User: What chemical problem does this site on a Streptomyces ANTAR domain-containing protein pose?

Target: MAPEGDAVSDAEKPQTEMEQLRQALETRPVIDRAHGVLMATHGCTPGEAWEVLKTASQETNTKLRTVAEEVTETTQGEPLPSEVRKAIQTALASLGKL

Starting minibinder: QSRAEELAEFYLREFGSVEKVIEKILEETAKRFGVDPPEMKADERAKRMLEKLIKEGASYDVLEGFGLAAAVRYKRELEQ

Predicted starting complex, target first:
């Protein structure tokens, strides 16, 4: 019997609970900074900021951490990639922030 | 003890007051963009929003992101 489907087996799914937790701890500061940026630039609530980041990530097939990094980097003069910018603008418009 | 309560307690212990946290964020972000810190620290709208975020237990990273974006906006207004 193969151990497939065993939720506690690290050998069958290296991206398990441990890897997911590690990634969350490493990406939380980045995502939090992007929340702050959106609140300052567009008046988003925390929930609205999360929805903008999540939607942009989903629409562009880009990792959430990467979207958050790109949003934060706009404060350093880096323009958003055009597809990410469009997705963010669409999400903001749907929330009434544009 | 909730995360929001822990963060608020940390801010008070490490900085002494909510106002000092606000001043530190605005000063550091203004310095990064070459904006005059006294003028940016007089931005009452940014200060009011930061005060609210601190009292709601926003993480320091949220406050930093807010401050960075506020400094960029302030610099753009000066250049117009």
């Amino acid at each position: 019997m193969a151990p497939e489907g065993d939720a506690v087996s690290d050998a069958e799914k290296p991206q398990t609970e441990m890897e997911q937790l590690r990634q969350a701890l490493e990406t939380r500061p980045v995502i939090d900074r992007a929340h702050g940026v959106l609140m300052a630039t567009h008046g988003c609530t925390p929930g609205e900021a999360w929805e903008v980041l999540k939607t942009a990530s989903q629409e562009t097939n880009t990792k959430l951490r990467t979207v958050a990094e790109e949003v934060t980097e706009t404060t350093q003069g880096e323009p958003l990639p055009s597809e990410v910018r469009k997705a963010i603008q669409t999400a903001l418009a749907s929330l009434g922030k544009l | 003890q909730s995360r929001a309560e822990e963060l608020a307690e940390f801010y008070l212990r490490e900085f002494g007051s909510v106002e000092k946290v606000i001043e530190k964020i605005l000063e550091e972000t203004a310095k990064r963009f070459g904006v005059d810190p006294p003028e940016m620290k007089a931005d009452e709208r940014a200060k009011r929003m930061l005060e609210k975020l601190i009292k709601e237990g926003a993480s320091y990273d949220v406050l930093e992101g807010f401050g960075l974006a506020a400094a960029v906006r302030y610099k753009r207004e000066l250049e117009q």

Advisor: A binder must cover a mostly helical surface where the target's nonpolar Val37, Met39 and Ala40 lie near its charged Asp32 and Arg33 and polar Thr75. Burying hydrocarbon is favorable, but stripping water from polar groups has a cost. All structures and binding outcomes here are computed, not measured.

User: The starting design is our template, the best so far. What does the first round, S59D with V72L, do?

Advisor: The binder's loop residue Ser59 hydrogen-bonds to target Asp32, and Val72, on its fifth helix, touches target Thr75. The pair comes out far behind in the prediction, with no reliable pose. Repulsion between aspartates is plausible, though neither mutation is isolated.

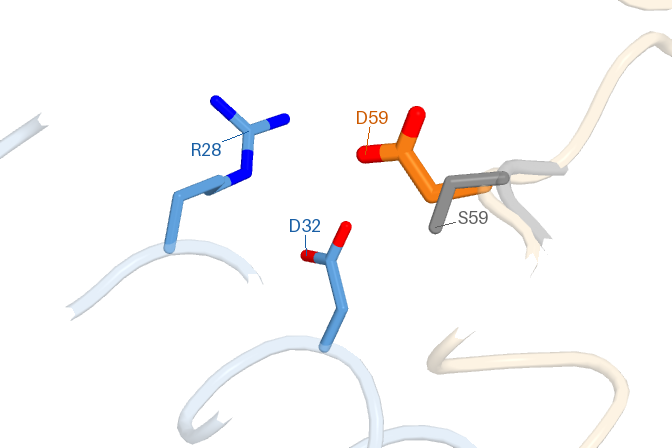
S59D overlaid on the earlier pose near target Arg28 and Asp32, with the old side chain gray, the new orange and target residues blue. Dashes in these pictures mark polar contacts in a single prediction; some don't hold up in repeat predictions, and the text doesn't count them.

User: What about D61I?

Advisor: Binder Asp61, on helix five, touches target Pro29, lies near Asp32 and forms a salt bridge with Arg33. The prediction puts isoleucine far behind and cannot place the binder confidently. A bulky, branched side chain may fit poorly beside these charges.

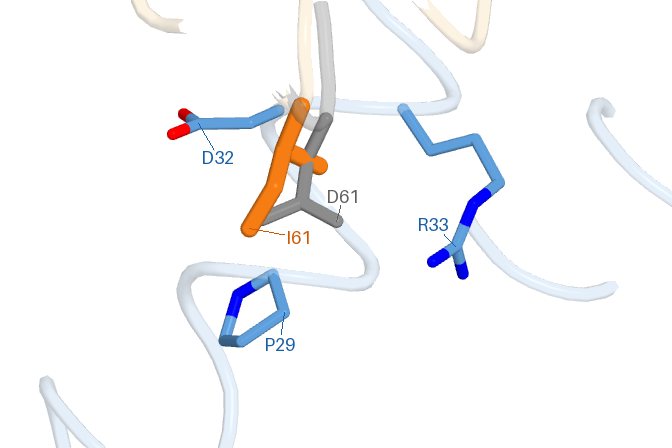
D61I beside target Pro29, Asp32 and Arg33.

User: And L53V, G65F and V72Q?

Advisor: Binder Leu53, on helix four, touches target Met39. On helix five, Gly65 grazes target Arg33, Gly36 and Val37, and Val72 meets target Thr75. This round falls far behind, without a dependable pose. I suspect a ring lacks room where glycine sits, but all three mutations could contribute.

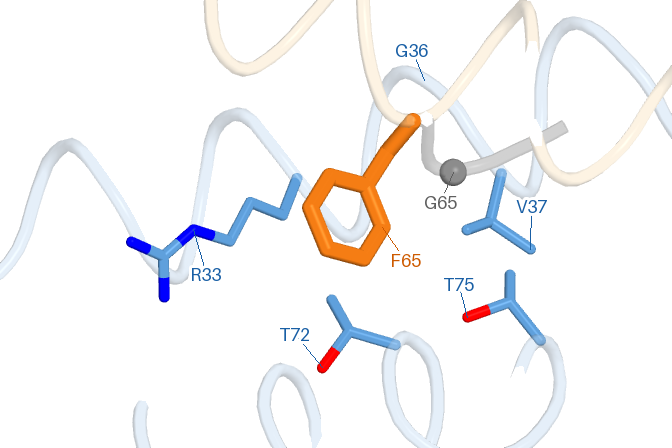
G65F among target Arg33, Gly36 and Val37.

User: How does A69S fare?

Advisor: Binder Ala69, on helix five, rests against target Val37. Serine comes out behind, its placement uncertain. A hydroxyl probably suits that nonpolar contact poorly.

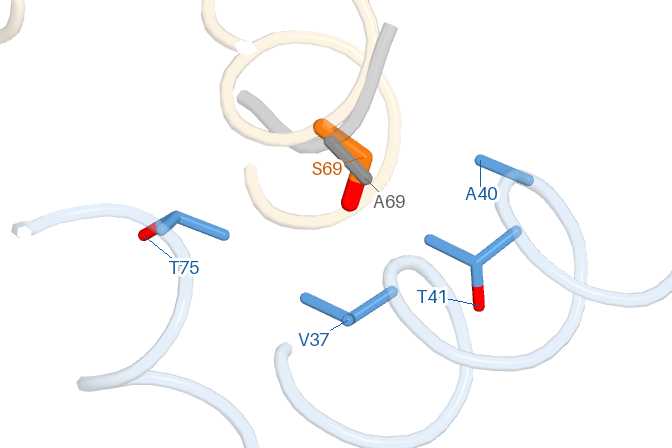
A69S near target Val37, Ala40 and Thr41.

User: D61W with G65S?

Advisor: Binder Asp61 pairs with target Arg33, while Gly65 skims the target around Gly36. The variant lands far behind in the prediction, with no trustworthy pose. Both side chains grow, so either might crowd the target helix.

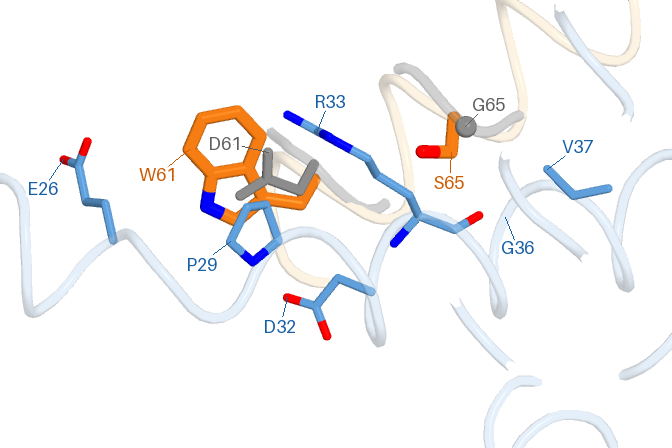
D61W and G65S facing target Pro29, Asp32, Arg33 and Gly36.

User: G65E with F66E?

Advisor: Next to the lightly touching Gly65, binder Phe66 covers target Gly36, Met39 and Ala40. These mutations leave the design far behind, and no clear pose emerges. Burying two carboxylates against a largely nonpolar patch is probably costly.

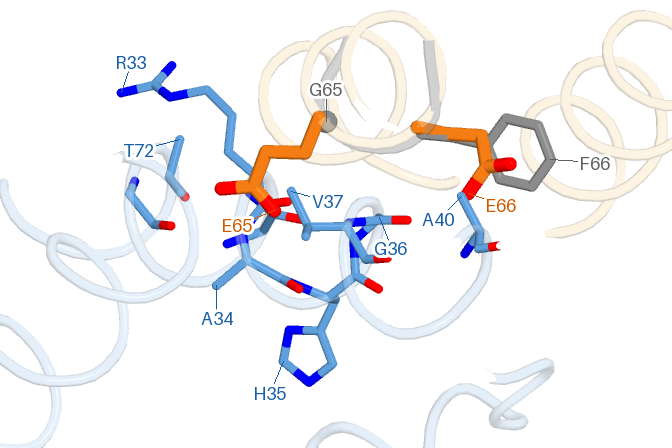
G65E and F66E overlaid on the earlier pose near target Gly36, Val37 and Ala40.

User: What happens with M49R and E64Y?

Advisor: Binder Met49, on helix four, has no steady contact; Glu64, on helix five, forms a salt bridge with target Arg33. The pair comes out ahead in the prediction and becomes the template. Arg49 hydrogen-bonds to the backbone of target Met39, while binder Tyr64 and Asp61 lie against target Arg33. Binder Asp61 no longer sits close to target Asp32, and binder Leu53 loosens from target Met39. The hydrogen bond, the aromatic packing or both may help.

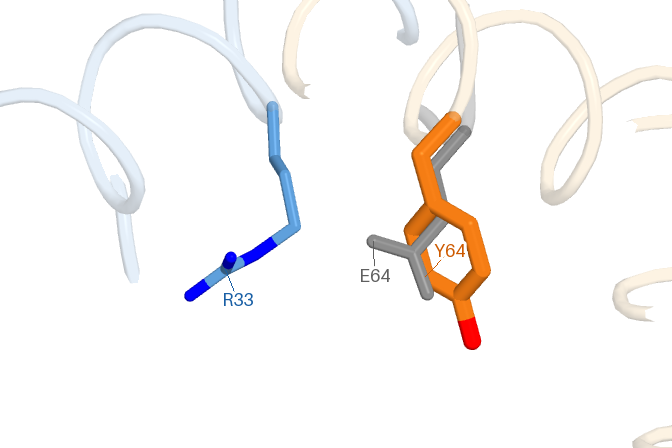
E64Y beside target Arg33.

User: And A69K?

Advisor: Binder Ala69 presents just a methyl group to target Val37. Lysine trails far behind the template, with no reliable pose. As with serine, the likely trouble is a larger, more polar group in a snug nonpolar spot.

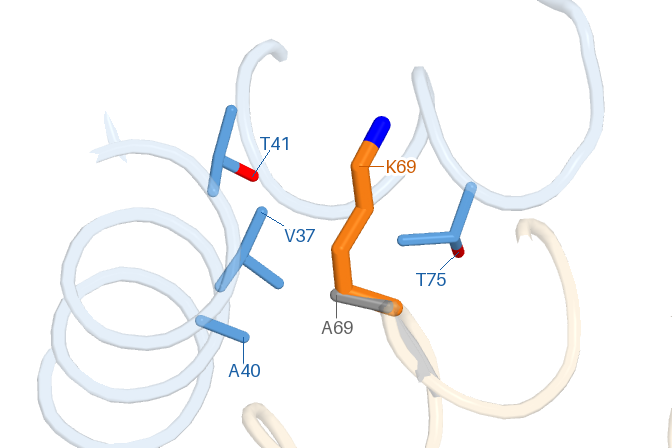
A69K near target Val37, Ala40 and Thr41.

User: What about D43N, L53M and V62M?

Advisor: The binder's loop residue Asp43 has no lasting contact, Leu53 now only brushes target Met39, and Val62, on helix five, touches target Asp32 and Met39. The prediction places this round ahead, so all three carry forward. Met53 restores packing with target Met39, Met62 meets target Asp32 and His35, and Asn43 stays unengaged. Methionine's flexible reach may explain the gain.

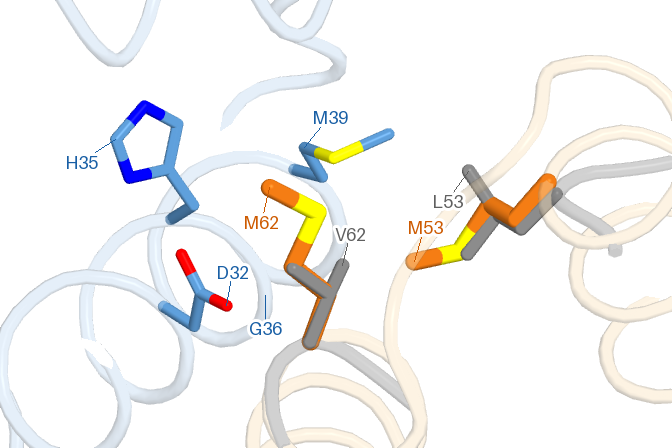
V62M and L53M with target Asp32, His35 and Met39.

User: A42S, R49I, M62V and L68E?

Advisor: Binder Ala42, on helix three, has no steady partner. Arg49 bonds to target Met39, Met62 touches target Asp32 and His35, and Leu68, on helix five, meets target Thr75. The combination comes out far behind. Val62 and Glu68 keep those partners and Ser42 gains none, but Ile49 loses the hydrogen bond. Binder Arg32 also nears target Arg33, and binder Phe33 leaves target Gln76. The lost bond and charge repulsion may share the blame.

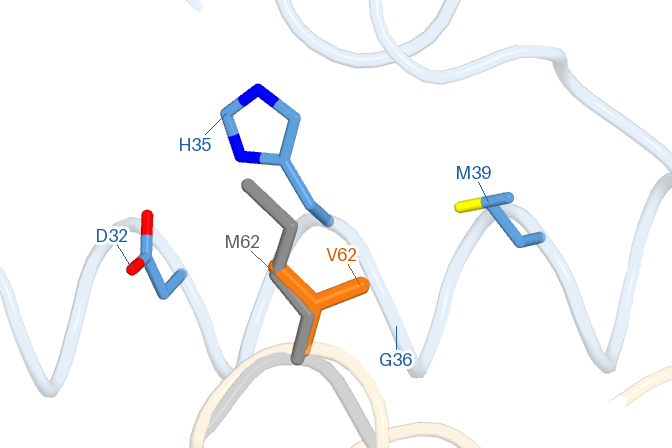
M62V near target Asp32 and His35.

User: How about F33I alone?

Advisor: Binder Phe33, on helix two, lies against target Thr75 and Gln76. Isoleucine moves ahead in the prediction and joins the template. It keeps the Thr75 contact, while binder Arg32 gains a hydrogen bond to target Gln76. Removing the ring perhaps makes room for that polar partner.

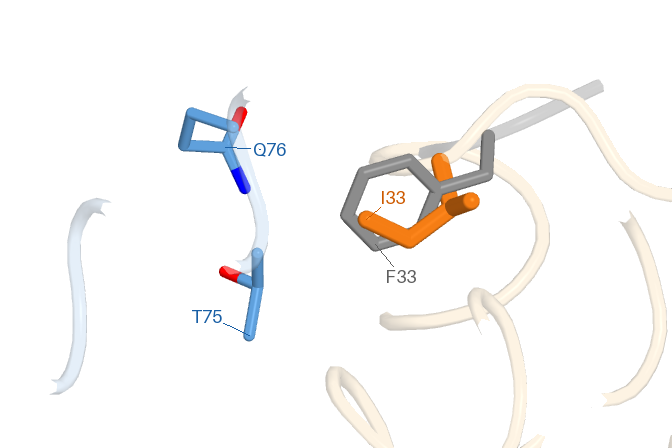
F33I beside target Thr75 and Gln76.

User: R32A, R49L, M62A and Q80R?

Advisor: Binder Arg32 and Arg49 bond to target Gln76 and Met39 respectively, Met62 spans target Asp32 and His35, and the binder's terminal Gln80 has no steady contact. This set comes out behind. Both hydrogen bonds vanish, Ala62 reaches only target Asp32, Arg80 adds no contact, and binder Asp61 loses its packing against target Arg33. The thinner interface probably accounts for it.

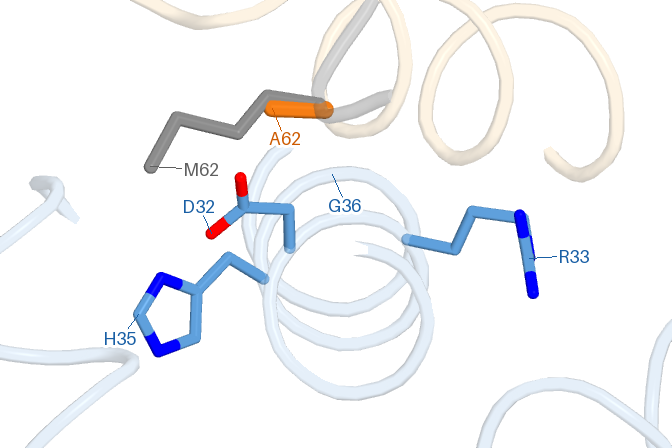
M62A near target Asp32, Arg33 and His35.

User: What do A8Y, D61A, V72A and Y74T do?

Advisor: Binder Ala8, on helix one, and Tyr74, on helix five, lack steady contacts. Asp61 touches target Pro29 and pairs with target Arg33; Val72 meets target Thr75. The four come out ahead in the prediction, giving a new template. Ala61 fits against target Pro29 and Asp32, Ala72 keeps its partner, and binder Phe10 gains target Leu21 and Leu25. Tyr8 and Thr74 remain unengaged. Removing charge near target Asp32 without adding bulk may outweigh the lost salt bridge, though no mutation earns sole credit.

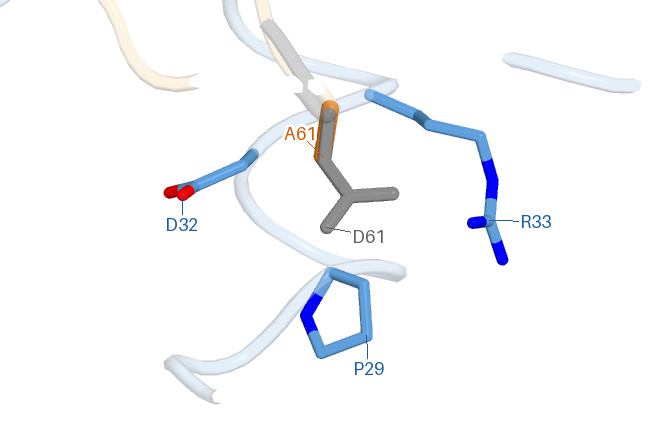
D61A near target Pro29, Asp32 and Arg33, with the old binder overlaid on the new pose.

User: R32H, R49I and F66R?

Advisor: The two binder arginines hydrogen-bond to target Gln76 and Met39, and Phe66 covers the patch around target Gly36. This variant drops far behind, with no dependable pose. It plausibly suffers both from losing those arginines and from putting charge on a nonpolar surface.

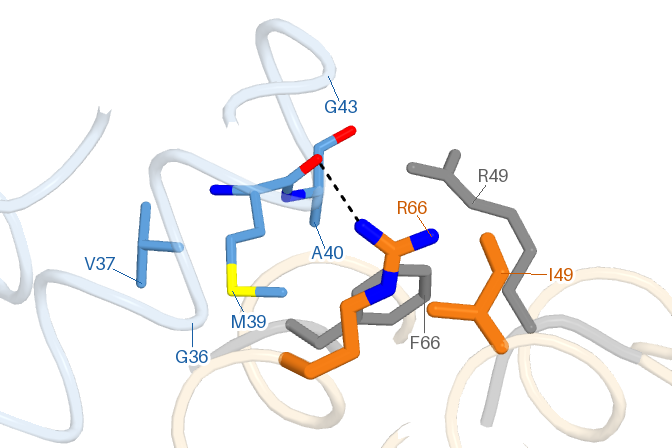
F66R and R49I near target Gly36, Met39 and Ala40.

User: And F66M?

Advisor: Binder Phe66 contacts target Gly36, Met39 and Ala40. Methionine comes out about level in the prediction, so the template stays. Met66 retains target Gly36 and Ala40, and binder Met62 picks up target Met39, although binder Arg49 loses its hydrogen bond. Nonpolar bulk seems to matter more here than aromaticity.

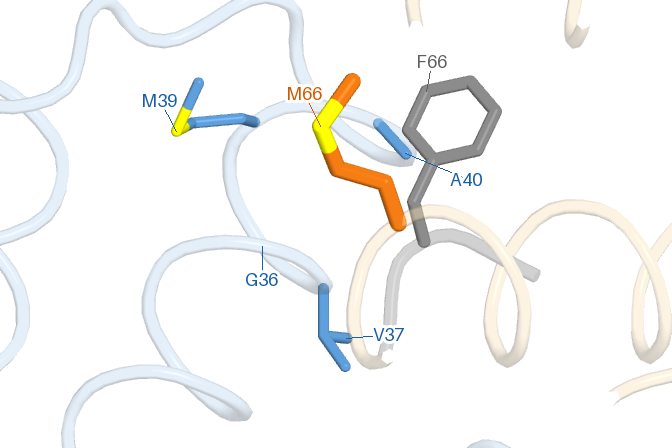
F66M facing target Gly36, Met39 and Ala40.

User: R32S with F66Q?

Advisor: Binder Arg32 bonds to target Gln76, and Phe66 covers that same nonpolar patch. The prediction leaves this pair far behind. Ser32 preserves the Gln76 bond, while Gln66 touches only target Ala40, bonding to its backbone. Binder Leu68 gains target Arg33, but binder Arg49 loses its hydrogen bond. Since F66M tolerates that loss, poorer nonpolar coverage is the likelier cause.

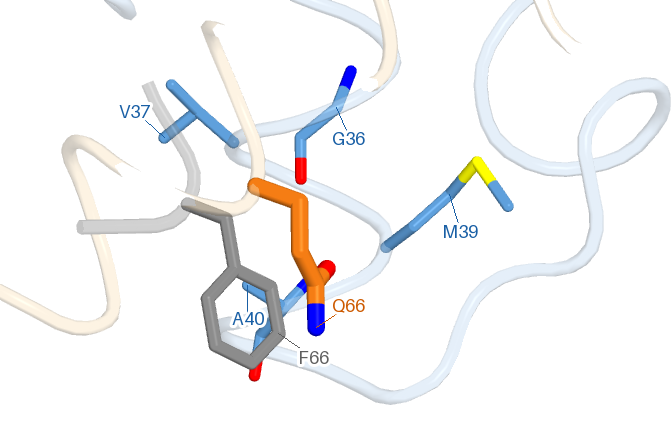
F66Q facing target Gly36, Met39 and Ala40.

User: Which design is best overall?

Advisor: The template from round thirteen, which is far ahead of the start in the prediction and has a confidently modelled interface. It carries A8Y, F33I, D43N, M49R, L53M, D61A, V62M, E64Y, V72A and Y74T.

Final sequence: QSRAEELYEFYLREFGSVEKVIEKILEETAKRIGVDPPEMKANERAKRRLEKMIKEGASYAMLYGFGLAAAARTKRELEQ

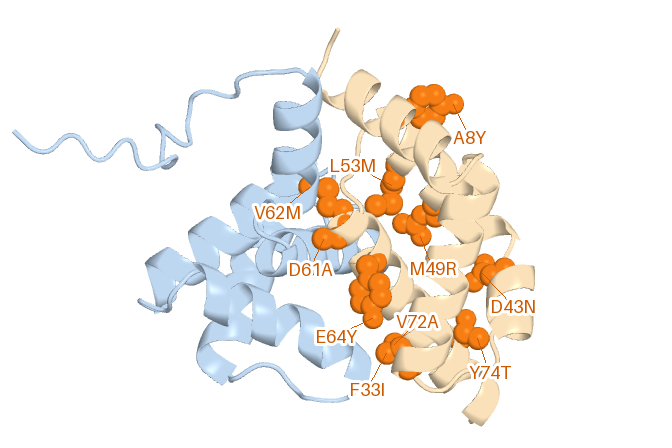
The final complex, with the target pale blue, the binder pale orange and side chains that differ from the start as orange spheres.

User: What does this target want from a binder?

Advisor: The predictions favor a closely fitting, largely nonpolar fifth helix: small residues at binder positions 61, 65 and 69, and phenylalanine or methionine at 66, over target Gly36 and Ala40. Binder Ile33, Leu68 and Ala72 gather around target Thr75, and binder Phe10 covers target Leu21 and Leu25. Grouped mutations also support methionines at 53 and 62, and tyrosine at 64 against target Arg33. Around this core, binder Arg32, Arg49 and Ser59 hydrogen-bond to target Gln76, the Met39 backbone and Asp32 respectively.

The predictions disfavor bulk at 61 and polar or charged groups at 69. Less certainly, because those mutations come in combinations, they argue against enlarging Gly65, placing an acid at 59, or making position 66 polar or charged.